Researcher: The target is the PNT domain of bovine ETS-related transcription factor Elf-5: YPAFEHQTACDSYWTSVHPEYWTKRHVWEWLQFCCDQYKLDANCISFCHFNISGLQLCGMTQEEFMEAAGVCGEYLYFILQSIRSQG

The starting nanobody, numbered sequentially, is: DVQLVESGGGLVQPGGSLRLSCAASGFISSIIAMGWFRQAPGKEREFIGGITIGDGSTYYAVSVKGRFTISRDNSKNTLYLQMNSLRPEDTAVYYCAALALRRGDPYALDFYWGQGTLVTVSS

Predicted starting complex, target first:
């Protein structure tokens, strides 16, 4: 019963993974969700600053989010904390 | 589904105060966060601040920190925005938003918006 084989065939989505365990791909999927669902201009987010793991992302301060994403950083920080507070 | 209704907008003089309300109804047990956004004429929608339902922590945009306060009534599922020391540049349509889990699918998140309430700060 090799669960790992089924894991690779059924790609995990970022909502099924705790933020501290997000891969770089999950972080990018989350960013895309934030842009698409929150009616923000996608150009206000520089994805190159977020080519990092979930562990690295969860270690960022609000000020670091603002430096990386400008006006969107405060919003991204809030959404991340909201998801993290769910456990 | 979650429904959000803002109220409390209006005309206020610079330096004045105003309190906005956002009543949530429907599948409110699924809400994990609520927040406020605003959109001034000719500008992009701007995040103002929010509250996490899980631990009650509040977050604020730098542009309003120290002037605006977010709170929630635990018994009424109502989010408040207390706006003090208002300036003409705070003139905007203010939107309430909620991030919620979809019923029956713990891997789906939806974002819900209210219709907005107009705040005009005019000298």

Modeller: Every structure and binding effect here is a prediction rather than a measurement.

Researcher: What does I32R/G54Y/P106F/L109M do? Binder Ile32 touches target Gln86 and Leu109 touches Phe33, while Gly54 and Pro106 graze target Ser85 and Thr15.

Modeller: Predicted binding is about the same, so the start stays. Arg32 hydrogen-bonds to target Gln86, Tyr54 covers Ser85 to Gly87, Phe106 meets Ser16, and Met109 shifts to Ser82 and Ile83. These added contacts bring no evident net benefit.

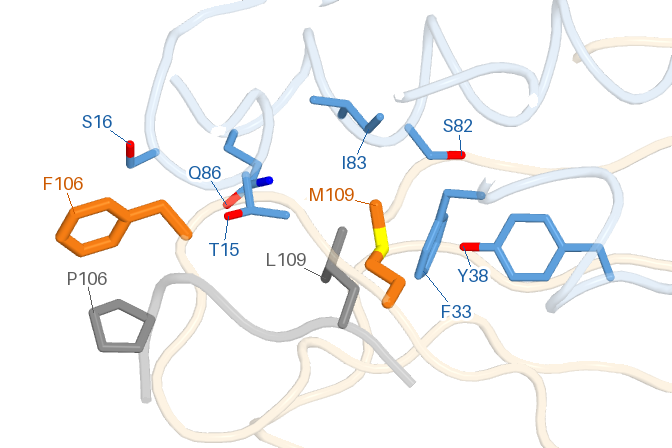
L109M and P106F near target Ser16, Phe33 and Ile83, with old side chains gray, new ones orange and target residues blue. In every panel, a dashed line is a polar contact in that particular model; the description keeps to bonds found in a majority of the models.

Researcher: And G50W/I51V/Y59H/F111I? Gly50 and Ile51 skim target Phe78, Tyr59 lies against Tyr77, Phe78 and Gln81, and Phe111 against Gln37, Tyr38 and Tyr75.

Modeller: This is predicted to impair binding greatly, leaving no reliable placement. Tryptophan may not fit where glycine sits beside target Phe78, though two aromatic contacts also change.

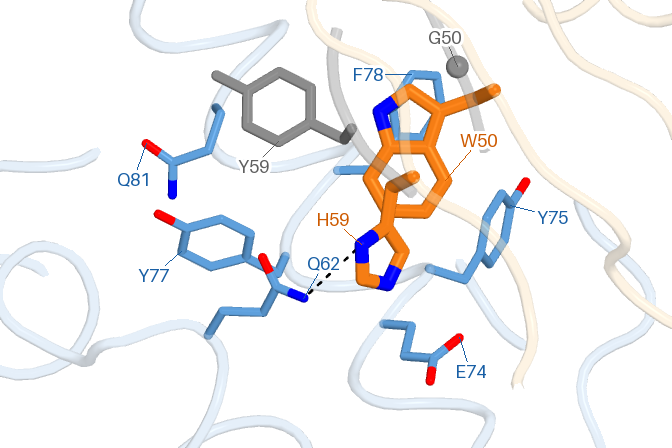
Y59H and G50W near target Tyr77, Phe78 and Gln81.

Researcher: What about M34I/G50V/L109I/F111V? Met34 and Gly50 brush target Phe78; in CDR3, Leu109 meets target Phe33, and Phe111 meets Tyr38 and Tyr75.

Modeller: Predicted binding is again severely impaired, and the docking is uncertain. All four replacements branch close to the backbone, which might crowd the interface.

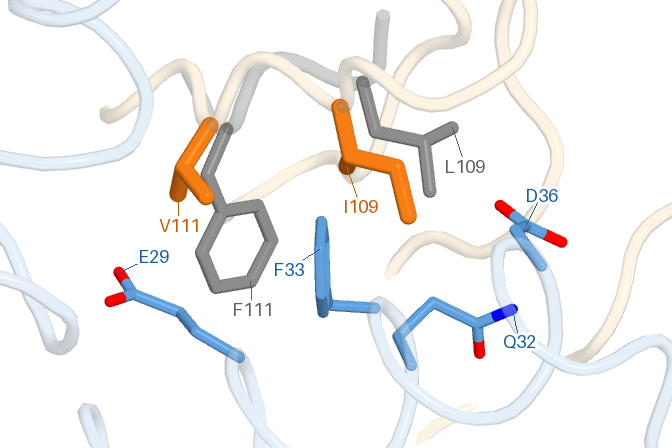
L109I and F111V near target Gln32 and Phe33, with the old binder overlaid on the new pose.

Researcher: How does I32S/A33D/A108G/F111E fare? In CDR1, Ile32 touches target Gln86 and Ala33 touches Phe78. Ala108 has no steady partner, and Phe111 leans on target Tyr38 and Tyr75.

Modeller: The set is predicted to impair binding sharply, with no trustworthy pose. Putting two carboxylates against aromatic surfaces probably costs them hydration without supplying a countercharge.

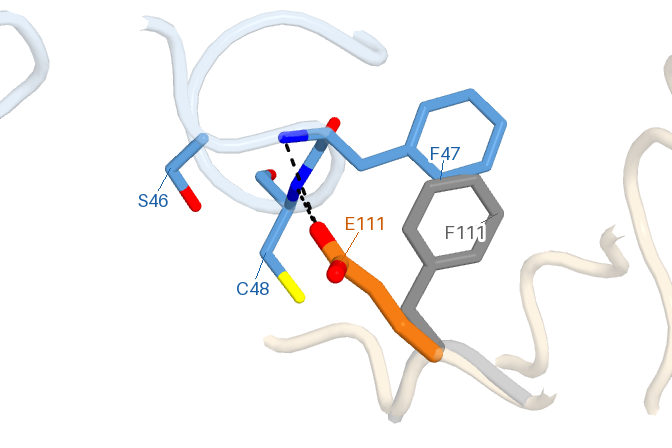
F111E near target Ser46, Phe47 and Cys48, with the old binder overlaid on the new pose.

Researcher: And D55T/Y59W/L99Y/Y107S? Asp55 grazes target Ser85, Tyr59 covers the Phe78 patch, Leu99 touches Phe33 and Ile79, and Tyr107 holds Thr15 and Ser16.

Modeller: A large impairment is predicted, and no dependable complex emerges. Bigger rings at 59 and 99 may clash, while serine gives up the tyrosine's packing surface.

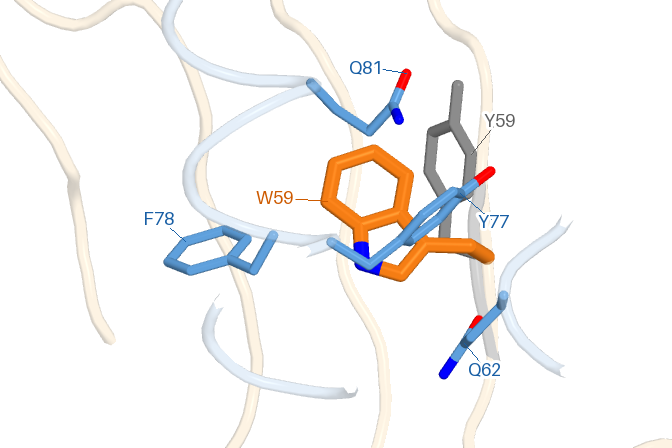
Y59W near target Tyr77, Phe78 and Gln81, with the old binder overlaid on the new pose.

Researcher: What of T52I/F111T? Thr52 in CDR2 rests on target Ser82, and Phe111 on Gln37, Tyr38 and Tyr75.

Modeller: The pair is predicted to improve binding and becomes the best design so far. Ile52 spans target Gln81 and Ser82, while Thr111 keeps only Tyr38. Binder Ile32 gains target Ser82, and Ala108 gains Trp14 and Thr15. A smaller residue at 111 may let CDR3 settle differently, but neither edit is isolated.

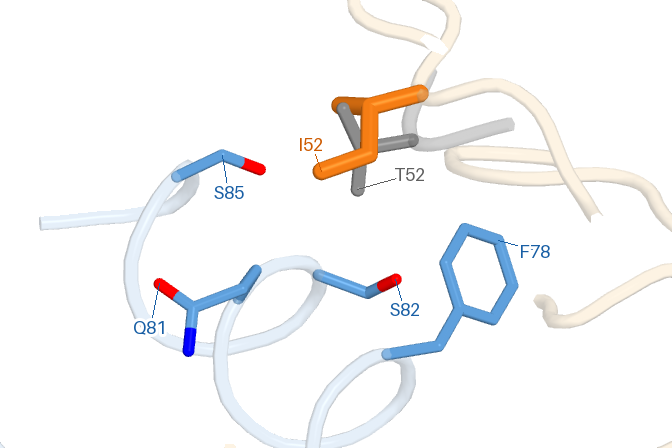
T52I near target Phe78, Gln81 and Ser82.

Researcher: From there, I52F/Y107S/L109I/T111I? Ile52 touches target Gln81 and Ser82, Tyr107 lines Thr15 to Pro19, Leu109 meets Ile83 and Tyr38, and Thr111 meets Tyr38.

Modeller: It is predicted to impair binding heavily, with the placement unresolved. Removing the ring that lines the target loop is one plausible cause.

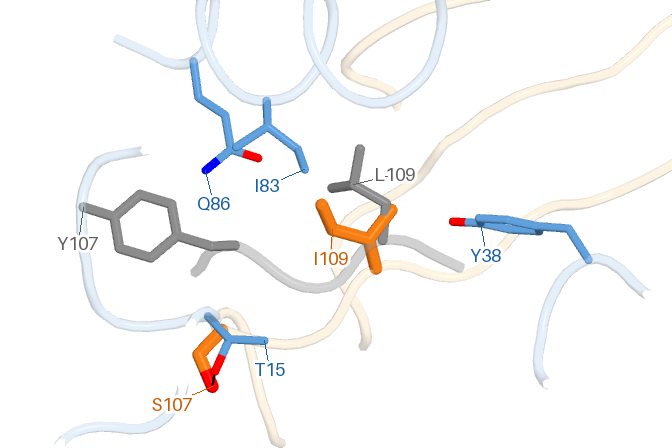
Y107S and L109I near target Thr15, Tyr38 and Ile83, with the old binder overlaid on the new pose.

Researcher: And I52T/D105R/A108G/T111Q? Ile52 sits on target Gln81 and Ser82, Asp105 hydrogen-bonds to Thr15, Ala108 touches Trp14 and Thr15, and Thr111 touches Tyr38.

Modeller: These edits are predicted to improve binding, and all carry forward. Thr52 keeps target Ser82, Arg105 rests on Thr15, and Gly108 makes only faint contact. Gln111 lies against target Tyr38 and hydrogen-bonds to Tyr75. Its reach and amide may suit these tyrosines, though the credit is shared.

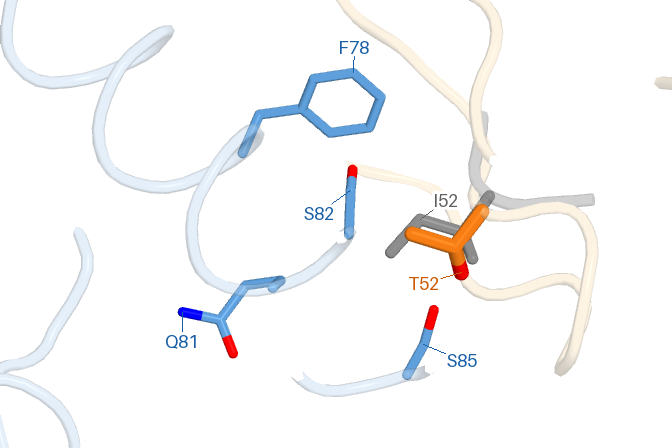
I52T near target Gln81, Ser82 and Ser85.

Researcher: What does A33L/Q111F do? Ala33 touches target Phe78, and Gln111 bridges Tyr38 and Tyr75.

Modeller: Predicted binding is greatly impaired, without a credible pose. The starting design accommodates Phe111, so crowding between Leu33 and target Phe78 is the likelier cause.

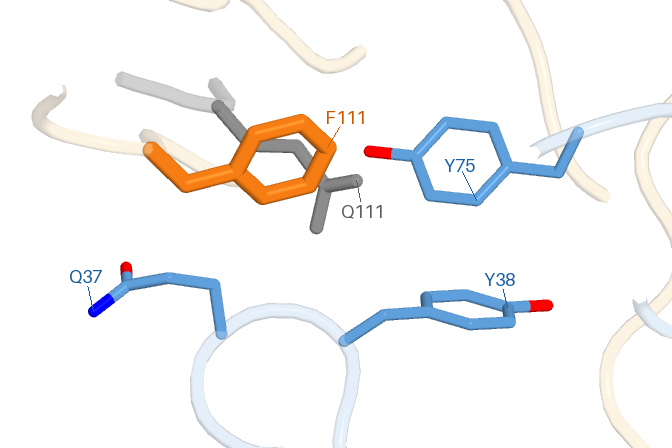
Q111F near target Gln37, Tyr38 and Tyr75.

Researcher: How about T52N/D55G/R102S/Q111N? Thr52 touches target Ser82, Asp55 and Arg102 skim Ser85 and Phe33, and Gln111 bridges the tyrosines.

Modeller: This is predicted to impair binding severely. Asn52 hydrogen-bonds to target Ser82 and Asn111 to Tyr75, but binder Leu109 loses its backbone bond to target Tyr38. The shorter amide may displace CDR3, although the contacts hardly explain so large a drop.

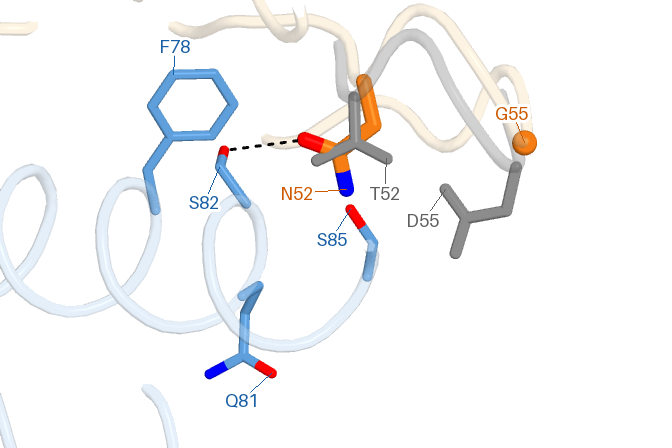
T52N and D55G near target Ser82 and Ser85.

Researcher: And I32L/Q111I? Ile32 contacts target Ser82 and Gln86, and Gln111 contacts Tyr38 and Tyr75.

Modeller: Together they are predicted to impair binding. Leu32 keeps both partners, but Ile111 cannot hydrogen-bond to target Tyr75, and binder Tyr107 loses its backbone bond to Thr15. Although Arg105 moves to target Thr8, CDR3 seems less well seated.

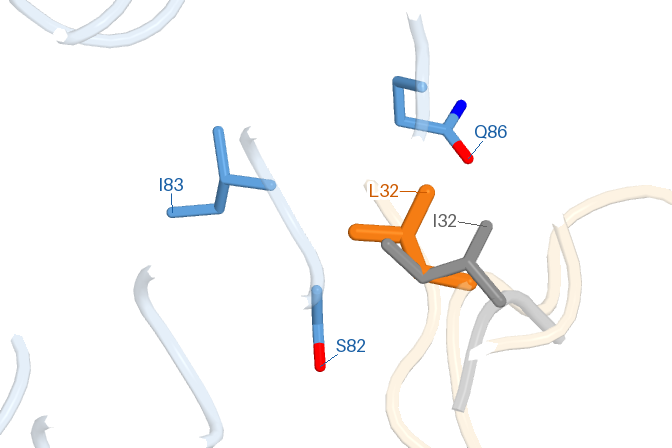
I32L near target Ser82, Ile83 and Gln86.

Researcher: What about R105D/Y107F? Arg105 touches target Thr15, while Tyr107 bonds to that residue's backbone and covers Thr15 to Pro19 and Ile83.

Modeller: Predicted binding is essentially unchanged, so neither edit is kept. Asp105 still touches target Thr15, and Phe107 retains the tyrosine's contacts. This suggests that the ring matters more than its hydroxyl, and that charge at 105 matters little.

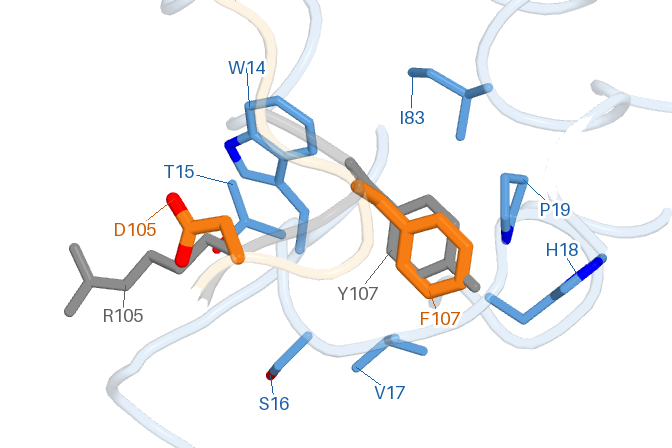
Y107F and R105D near target Trp14 to Pro19 and Ile83.

Researcher: And D55H/Y59N? Asp55 brushes target Ser85, and Tyr59 lies across Tyr77, Phe78 and Gln81.

Modeller: They are predicted to impair binding drastically, with no convincing complex. Losing the ring at 59 is the likelier reason, since asparagine offers little surface to an aromatic patch.

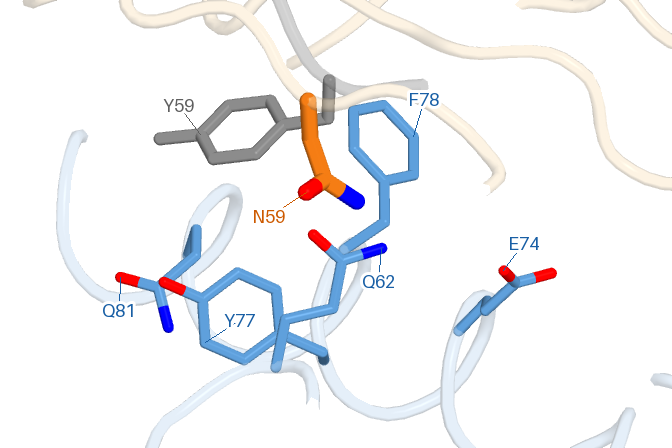
Y59N near target Tyr77, Phe78 and Gln81.

Researcher: How does P106H/Q111W fare? Pro106 grazes target Thr15, and Gln111 spans Tyr38 and Tyr75.

Modeller: A large impairment of binding is predicted. His106 finds no steady partner. Trp111 hydrogen-bonds to target Tyr75 and reaches Gln37 and Ile79, while binder Leu99 loses Tyr38 and Ile79, perhaps displaced by the indole. Binder Glu44 also approaches the like-charged target Asp41.

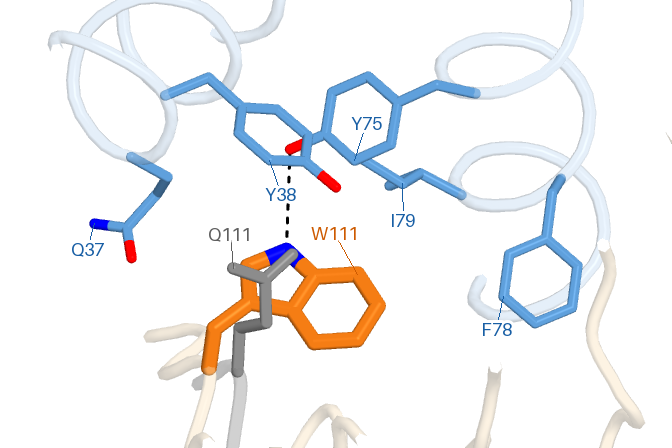
Q111W near target Gln37, Tyr38, Tyr75 and Ile79.

Researcher: What of Y107Q/Q111L? Tyr107 lines target Thr15 to Pro19 and Ile83, and Gln111 meets Tyr38 and Tyr75.

Modeller: This design is predicted to impair binding. Gln107 hydrogen-bonds to target Thr15 but leaves the rest of the loop, and Leu111 keeps only Tyr38. Both the lost ring and the lost amide may contribute.

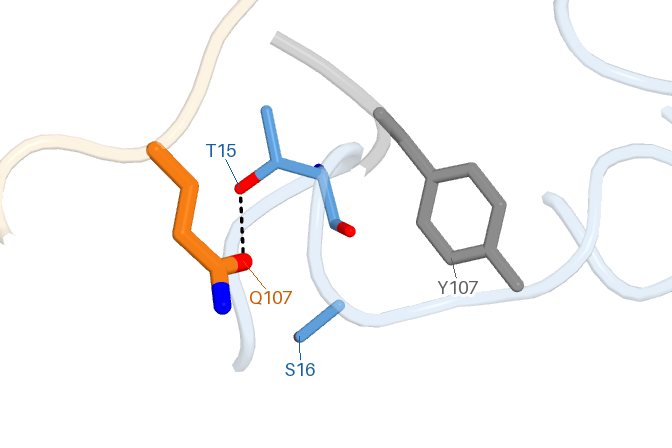
Y107Q near target Thr15 and Ser16, with the old binder overlaid on the new pose.

Researcher: And I32S/A33L/M34I/G50L? Ile32 touches target Ser82 and Gln86, and Ala33 rests on Phe78, which binder Met34 and Gly50 just reach.

Modeller: Predicted binding is strongly impaired, and the pose is unreliable. Leucines at 33 and 50 probably take space that target Phe78 needs.

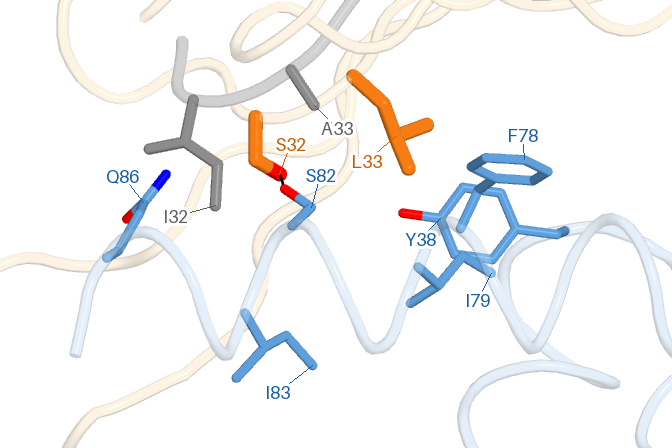
I32S and A33L near target Phe78, Ser82 and Gln86.

Researcher: What does R102M/R105N do? Arg102 skims target Phe33, and Arg105 rests on Thr15.

Modeller: It is predicted to improve binding slightly and becomes the best design so far. Met102 still only skims target Phe33, while Asn105 hydrogen-bonds to Thr15. Binder Leu101 and Pro106 gain target Gln86 and Ser16, so CDR3 may fit a little more closely.

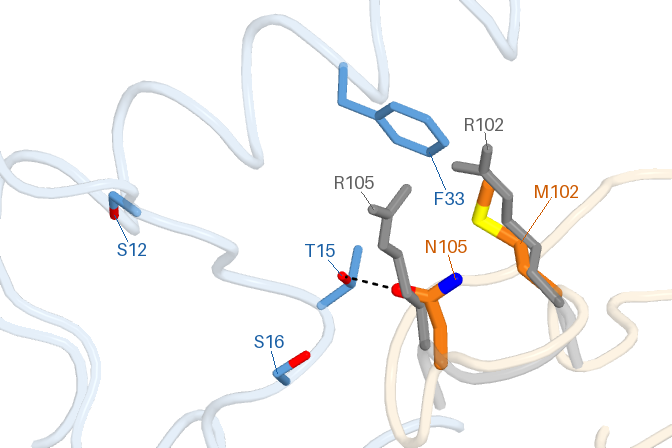
R105N and R102M near target Thr15, Ser16 and Phe33.

Researcher: And N105Q/Y107I? Asn105 bonds to target Thr15, and Tyr107 covers Thr15 to His18 and Ile83.

Modeller: The pair is predicted to impair binding and is not kept. Both positions still bond to target Thr15, but Ile107 trades Ser16 to His18 for Trp14 and Trp22, and binder Leu101 and Pro106 lose their packing. A branched side chain seems a poor substitute for a flat ring here.

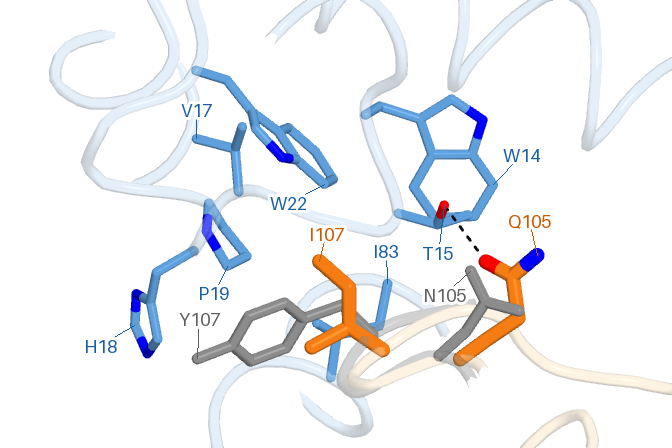
Y107I and N105Q near target Trp14, Thr15, His18 and Trp22.

Researcher: Which design is best overall?

Modeller: The one carrying R102M/D105N/A108G/F111Q, which is predicted to improve binding greatly over the start and has a confidently modelled interface: DVQLVESGGGLVQPGGSLRLSCAASGFISSIIAMGWFRQAPGKEREFIGGITIGDGSTYYAVSVKGRFTISRDNSKNTLYLQMNSLRPEDTAVYYCAALALMRGNPYGLDQYWGQGTLVTVSS

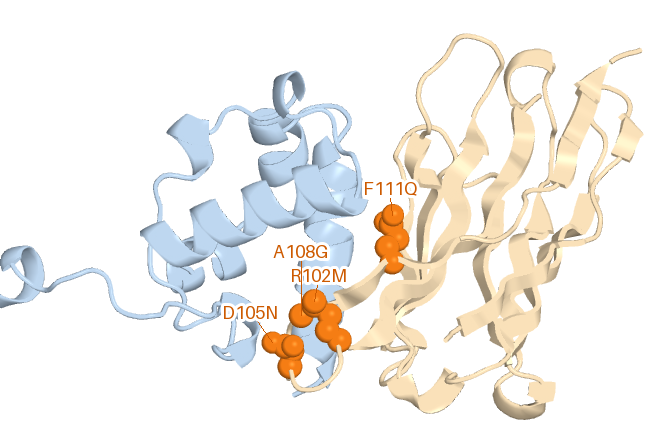
The whole final complex, target pale blue and binder pale orange, with side chains that differ from the start as orange spheres.

Researcher: What does this target want from a binder?

Modeller: The predictions favor aromatic and aliphatic packing along the target helix from Glu74 to Gln86, supplied by binder Ile32, Phe37, Phe47, Tyr59, Leu99 and Leu109. Small residues at binder positions 33 and 50 appear to leave room for target Phe78.

In CDR3, they favor tyrosine or phenylalanine at 107 along target Thr15 to His18, and glutamine at 111 beside target Tyr38 and Tyr75. A hydrogen bond there is not sufficient, since the asparagine and tryptophan designs also make one. Backbone bonds from binder 107 to target Thr15 and from 109 to Tyr38 look worth preserving, while 105 accepts varied polar residues.

They disfavor bulk at 33 or 50, acids against the aromatic patches, replacing Tyr59, and removing the ring at 107. Because the edits come in groups, each of these preferences is an inference.